The target is a bacterial polyvinylalcohol dehydrogenase, or possibly one domain of it.

Target sequence: MVSHHGGYIIHDGHIYGNHNNGWACLKLDSGEVMWSEKGVGKGSLCYADGMLYTFSEKGGKVGLVTATPDRFEMNGEFSVQGSAQSWAHPVVTGGRLYLRYADNLYCYDVKAH

Starting binder sequence: SSPEEERALRKILKRMKEVLRAQGIDVEAYKEEIESIKTLRESMRLFLKILQQNPEMQRSPEVAEFINEMMDALGKFMNN

The predicted pose of the binder on its target:
Amino acid sequence: MVSHHGGYIIHDGHIYGNHNNGWACLKLDSGEVMWSEKGVGKGSLCYADGMLYTFSEKGGKVGLVTATPDRFEMNGEFSVQGSAQSWAHPVVTGGRLYLRYADNLYCYDVKAH
Amino acid sequence: SSPEEERALRKILKRMKEVLRAQGIDVEAYKEEIESIKTLRESMRLFLKILQQNPEMQRSPEVAEFINEMMDALGKFMNN
Repeated sequence: MVSHHGGYIIHDGHIYGNHNNGWACLKLDSGEVMWSEKGVGKGSLCYADGMLYTFSEKGGKVGLVTATPDRFEMNGEFSVQGSAQSWAHPVVTGGRLYLRYADNLYCYDVKAH
Repeated sequence: SSPEEERALRKILKRMKEVLRAQGIDVEAYKEEIESIKTLRESMRLFLKILQQNPEMQRSPEVAEFINEMMDALGKFMNN
């Protein structure tokens, strides 16, 4: 399972990224805004197994958003240590999100979402 | 299109060329495609096409910033 940590993800004919101070999904062929919602606030994201892991640039929050154009569906939100700018390589594997911050590795259970 | 949307498109196209040049893309090879762009949607389509042809660009913070600028502009002027 591979994650990409950046400001956007292209998946199944759609782009997911920041829009205003939040998140949006746009259809690539038409530019149509499929949805646009604040969520945990703008920042960065990575993708794994049908889920967007959205990280607030303000820090401290991760929002789990289904990677679908049909609607904004946030499956969970939890507090984390650090911020998107401080993490090197977020990793999602085995139902867990691993974040590295200040010489520590933090592990968060995301399997229930 | 409105004068505000036309100004936004001109800014986006200028930024697109700057970002592409910074990534080592031969912008002149896309001159006709760029000159034919009349909407923000068309600018996004062209840029994403080039991104798919040059996957190393996906690692650039500058590219990510520009994509966010385009998404903001698209959201601002999408009324249909």

All structures and binding outcomes here are predictions drawn from modeled interfaces, not measurements.

The first variant, R41Q, is predicted to leave binding about the same. Arg41, in the binder's helix 3, rests against Ser30 in a target loop. Glutamine keeps that contact and adds a hydrogen bond to the Ser30 backbone, while the binder's Asn79 meets the target's Val33. The extra contacts bring no clear benefit, and the starting design stays.

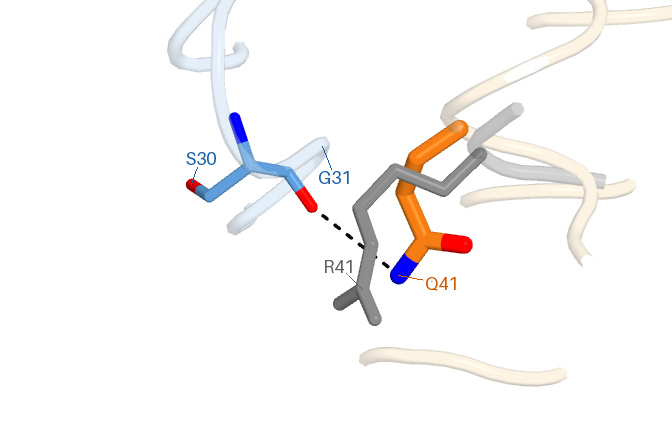
R41Q beside the target's Ser30 and Gly31, with the old side chain in gray, the new one in orange and target residues in blue. Throughout, dashed lines are the polar contacts of just the one model drawn; a bond that most other predictions lack is treated as absent in the text.

Combining R45W and L48P in helix 3 is predicted to impair binding. Originally, Arg45 grazes the target's Asp29, and Leu48 lies against its Ile15 and Leu28. The variant cannot be placed reliably on the target and is dropped. Proline may both disrupt the helix and sacrifice a hydrophobic contact, though the tryptophan could also contribute.

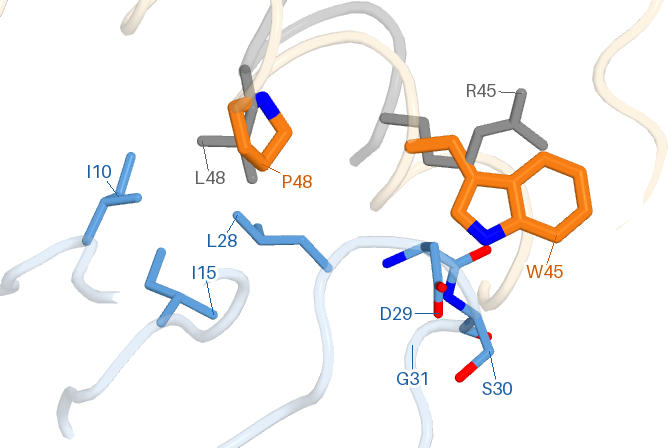
R45W and L48P with the target's Ile15, Leu28, Asp29 and nearby residues.

With L51S and D72H, the binder is less likely to bind, by the model. Leu51 in helix 3 had contacted the target's Tyr8, and Asp72 in helix 5 had hydrogen-bonded to the backbone of its Asn20. Serine offers an aromatic ring little nonpolar surface, but without a trustworthy structure neither change can be singled out. Both are discarded.

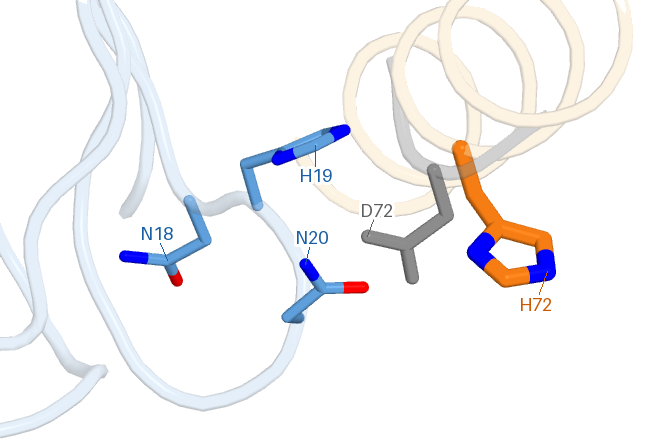
D72H near the target's Asn18, His19 and Asn20.

Predicted affinity falls with R41L and D72E, which are also set aside. Leucine puts a nonpolar group where arginine met the target's Ser30, and glutamate lengthens the side chain that bonded to its Asn20. Either might fit these polar loops poorly, but the variant's placement is too uncertain to tell.

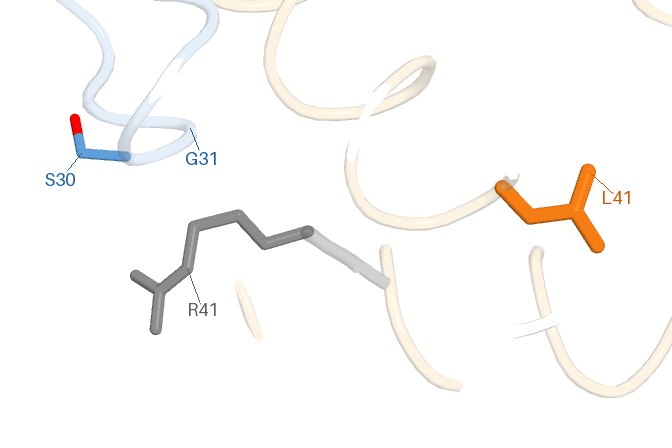
R41L by the target's Ser30 and Gly31, with the variant laid onto the earlier design's pose.

The pair L48M and M71R is predicted to diminish binding. Leu48 contacts the target's Ile15 and Leu28, while Met71 in helix 5 covers its Ile15, Gly17, Ala24 and Leu26. No dependable complex emerges, and the pair is rejected. Burying arginine's charge on this nonpolar strand surface is a plausible cost, although its effect cannot be separated from that of L48M.

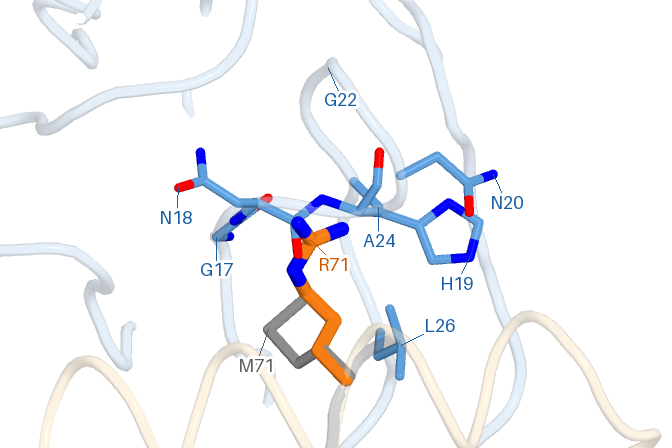
M71R near the target's Gly17, Ala24 and Leu26, with the variant laid onto the earlier design's pose.

Together, D72S and G75V in helix 5 are predicted to boost binding greatly. Ser72 keeps aspartate's hydrogen bond to the target's Asn20 backbone, adds one to the side chain and sits snugly against that residue. Gly75 only skimmed the target's His19 and Val33, whereas valine meets both and reaches Ser36. A compact polar group and a filled gap may each help, and this variant becomes the best design so far.

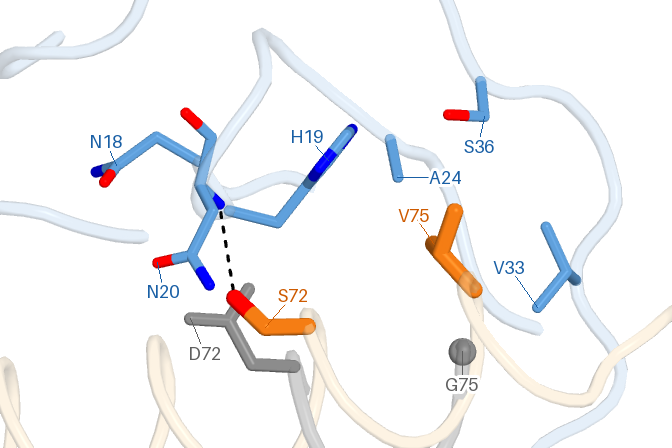
D72S and G75V with the target's His19, Asn20, Val33 and Ser36.

Q58E, in helix 4, makes little difference to predicted affinity. Glutamine brushes the target's Tyr8, and glutamate brushes Tyr8 and Ile10. Such glancing contact may explain why the added charge matters so little. Gln58 is retained.

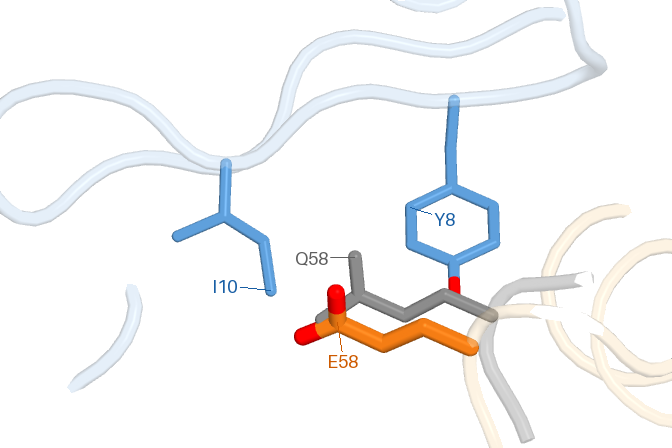
Q58E near the target's Tyr8 and Ile10.

A variant carrying A64Y and S72Y in helix 5 is predicted to bind more weakly. Tyr64 keeps alanine's contact with the target's Tyr8 and extends to Gly6. Tyr72 leans on the target's His19 and Asn20 but loses serine's hydrogen bonds. That loss may outweigh the added surface and a new bond from the binder's Arg45 to the target's Asp29 backbone. Neither tyrosine is kept.

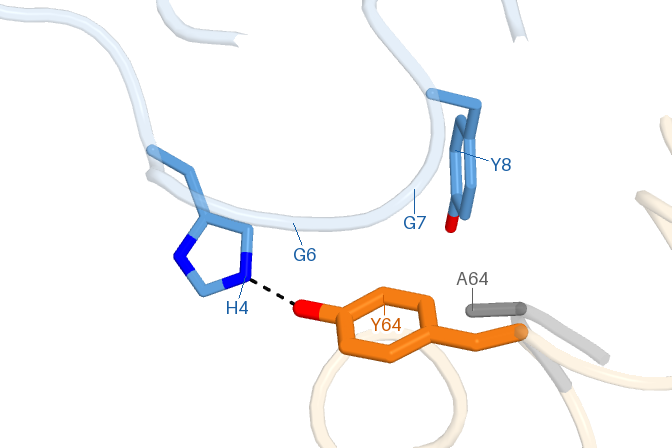
A64Y beside the target's His4, Gly6, Gly7 and Tyr8.

V75N alone is predicted to impair binding. Asparagine still touches the target's His19 and forms a hydrogen bond to Ser36, but it gives up valine's contact with Val33. Nonpolar contact appears to be worth more here than the new bond, so Val75 stays.

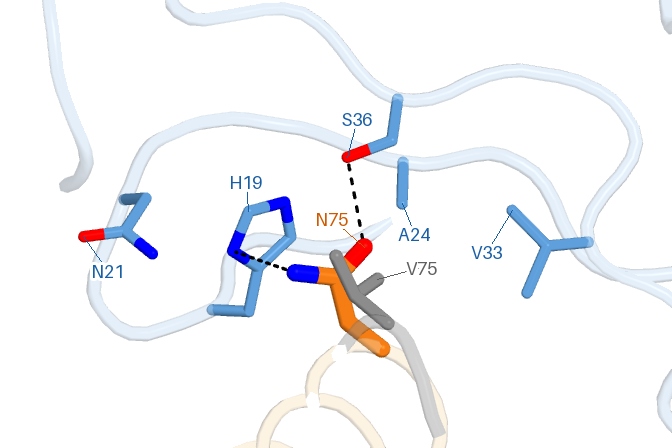
V75N among the target's His19, Val33, Ser36 and their neighbors.

Predicted affinity falls sharply when Q58F is paired with A64W. Both positions lie by the target's Tyr8, which Gln58 grazes and Ala64 contacts directly. The new rings may crowd this region, but there is no reliable complex in which to check, and the pair is abandoned.

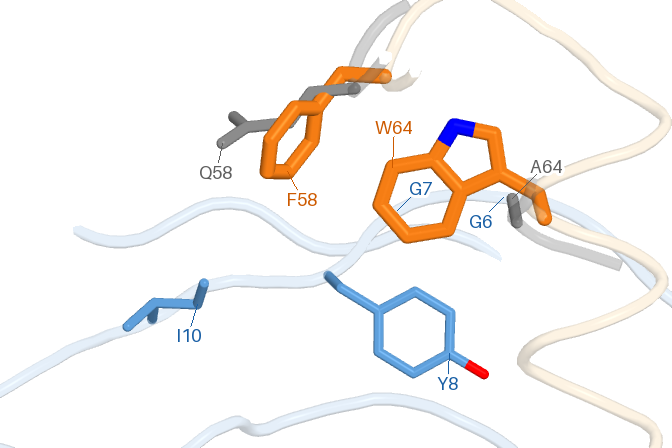
A64W and Q58F near the target's Gly6, Gly7, Tyr8 and Ile10.

R45K leaves the binder about as likely to bind, by the model. Lysine settles against the target's Asp29 and Ser30, which arginine only skims. Both offer a flexible, positive side chain beside an acidic loop, which may make them interchangeable. The design keeps Arg45.

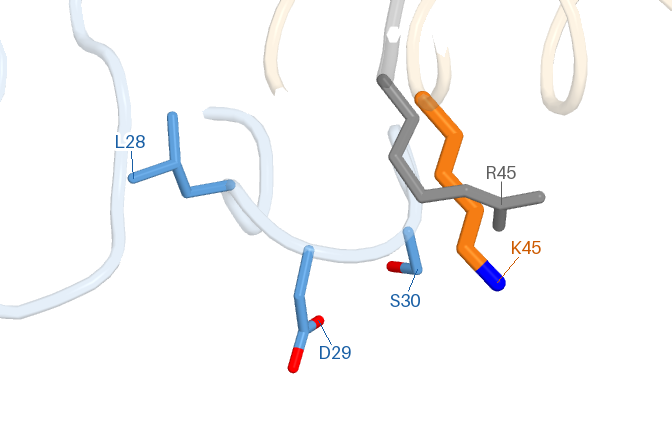
R45K beside the target's Leu28, Asp29 and Ser30.

M71S is predicted to diminish binding and is not adopted. In the best design so far, methionine spans the target's Gly17, Ala24 and Leu26, whereas serine reaches only Leu26. The short, polar side chain probably leaves this hydrophobic patch poorly covered.

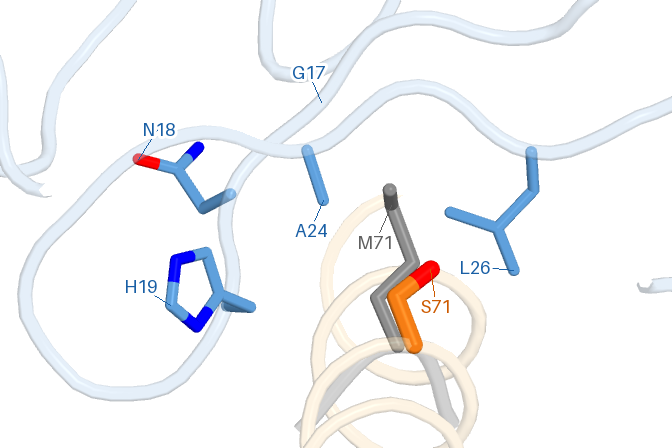
M71S facing the target's Gly17, Ala24 and Leu26.

With R45N and Q58L, the binder is predicted to bind much more weakly, and both changes are dropped. Arg45 had only light contact with the target's Asp29 and Ser30, as had Gln58 with its Tyr8. The variant has no credible docked position, and those faint contacts do not explain so large a loss.

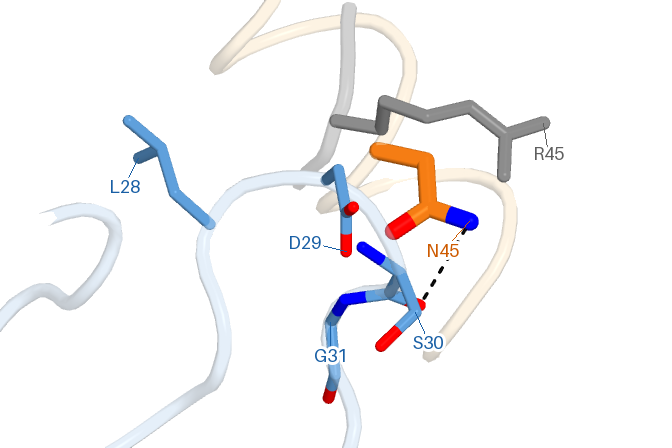
R45N by the target's Leu28, Asp29, Ser30 and Gly31.

N68H, in helix 5, is predicted to improve binding. Asparagine hydrogen-bonds to the backbone and side chain of the target's Asn18. Histidine bonds to Asn18 and Asn20 and also lies against Asn18 and His19. Its ring seems to suit this polar stretch by combining hydrogen bonding with a broad contact surface. His68 joins the best design so far.

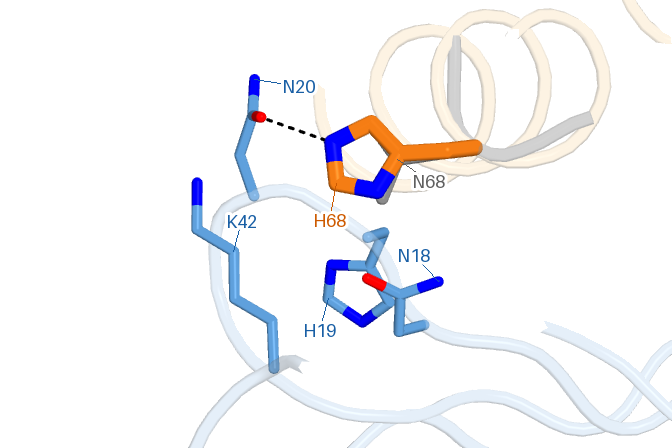
N68H with the target's Asn18, His19, Asn20 and Lys42.

Predicted affinity rises with P61E, which is carried forward. Neither proline nor glutamate at this helix 5 position makes lasting contact with the target, although the binder's Arg41 gains contact with the target's Ser30. The effect may be indirect, perhaps through the shape or stability of the helix.

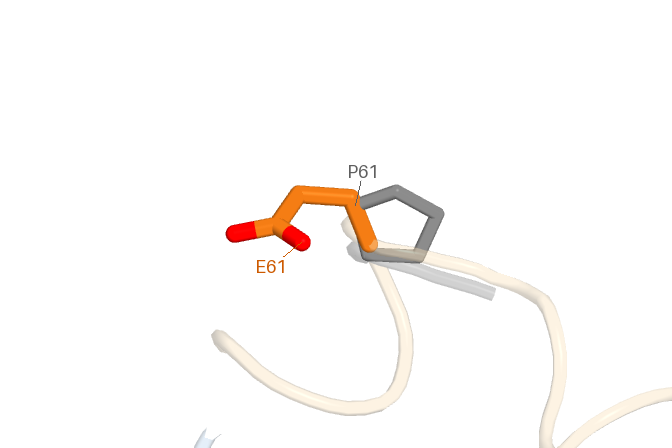
P61E, with no target residue close enough to be drawn.

Adding Q52M and F66L gives a variant predicted to bind more tightly. In helix 3, Gln52 lay against the target's Leu28, while methionine instead meets Ile10, a suitable nonpolar partner. Position 66 in helix 5 has no sustained target contact with either side chain, and the binder's Arg45 loses a hydrogen bond to the target's Asp29 backbone. The methionine contact could account for the gain, but leucine may help within the binder. Both changes are kept.

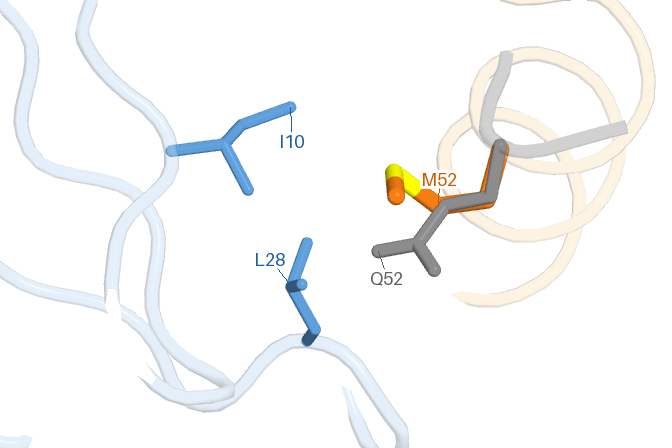
Q52M near the target's Ile10 and Leu28.

L51Y with M71E is predicted to impair binding severely, and the binder shifts to a different pose. Leu51 had grazed the target's Tyr8 and Ile10, whereas tyrosine contacts Ile15 and bonds to the Leu28 backbone. Glu71 leaves methionine's site on the target's Ile15, Gly17 and Leu26, bonding to Ser3 and touching Ile10 instead. A charge probably suits the original patch poorly, though tyrosine's bulk may also drive the shift. The variant is rejected.

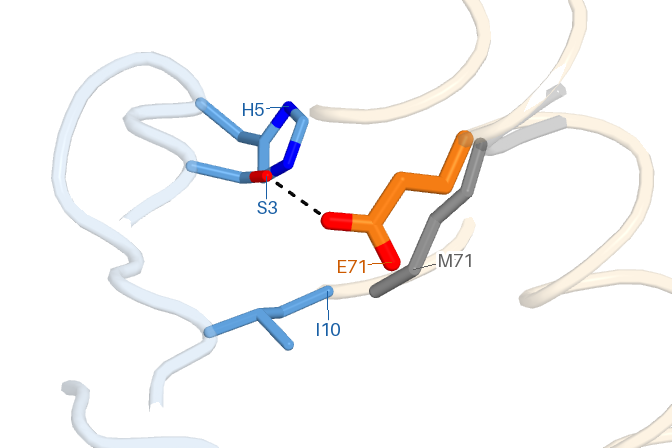
M71E with the target's Ser3, His5 and Ile10, and the old binder laid onto the new pose.

The best design overall carries Q52M, P61E, F66L, N68H, D72S and G75V. It is predicted to bind much more tightly than the starting design, and its interface is modeled with confidence.

Final binder sequence: SSPEEERALRKILKRMKEVLRAQGIDVEAYKEEIESIKTLRESMRLFLKILMQNPEMQRSEEVAELIHEMMSALVKFMNN

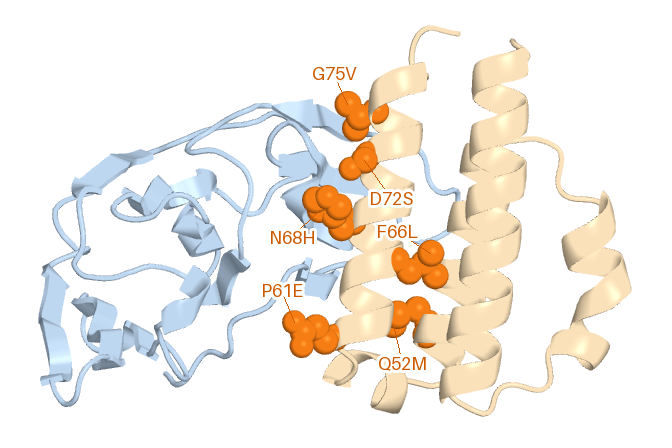
The final complex, with the target in pale blue, the binder in pale orange and side chains that differ from the start as orange spheres.

Against this target, the predictions favor nonpolar side chains over the exposed hydrophobic surface. The binder's Met71 covers the target's Ile15, Gly17 and Leu26, supported by Met44 on Leu26, Leu48 on Ile15 and Leu28, and Met52 on Ile10. The binder's Ala64 and Ile67 meet the target's Tyr8, while Val75 contacts His19 and Ser36, and Met78 contacts Val33.

Along the target's Asn18 to Asn20, the predictions favor close-fitting hydrogen-bonding groups, with histidine at binder position 68 and serine at 72. The loop around the target's Asp29 and Ser30 accepts long polar side chains: arginine or glutamine at binder position 41, and arginine or lysine at 45. Glu61 is favored despite making no steady contact.

The clearest things to avoid, by the model, are a small polar residue at position 71 and asparagine in place of Val75. Charges at 71, large aromatic rings at 64 or 72, and proline at 48 are also suspect, though each appears only alongside another change. An added hydrogen bond does not by itself raise predicted affinity, particularly when it comes at the cost of hydrophobic contact.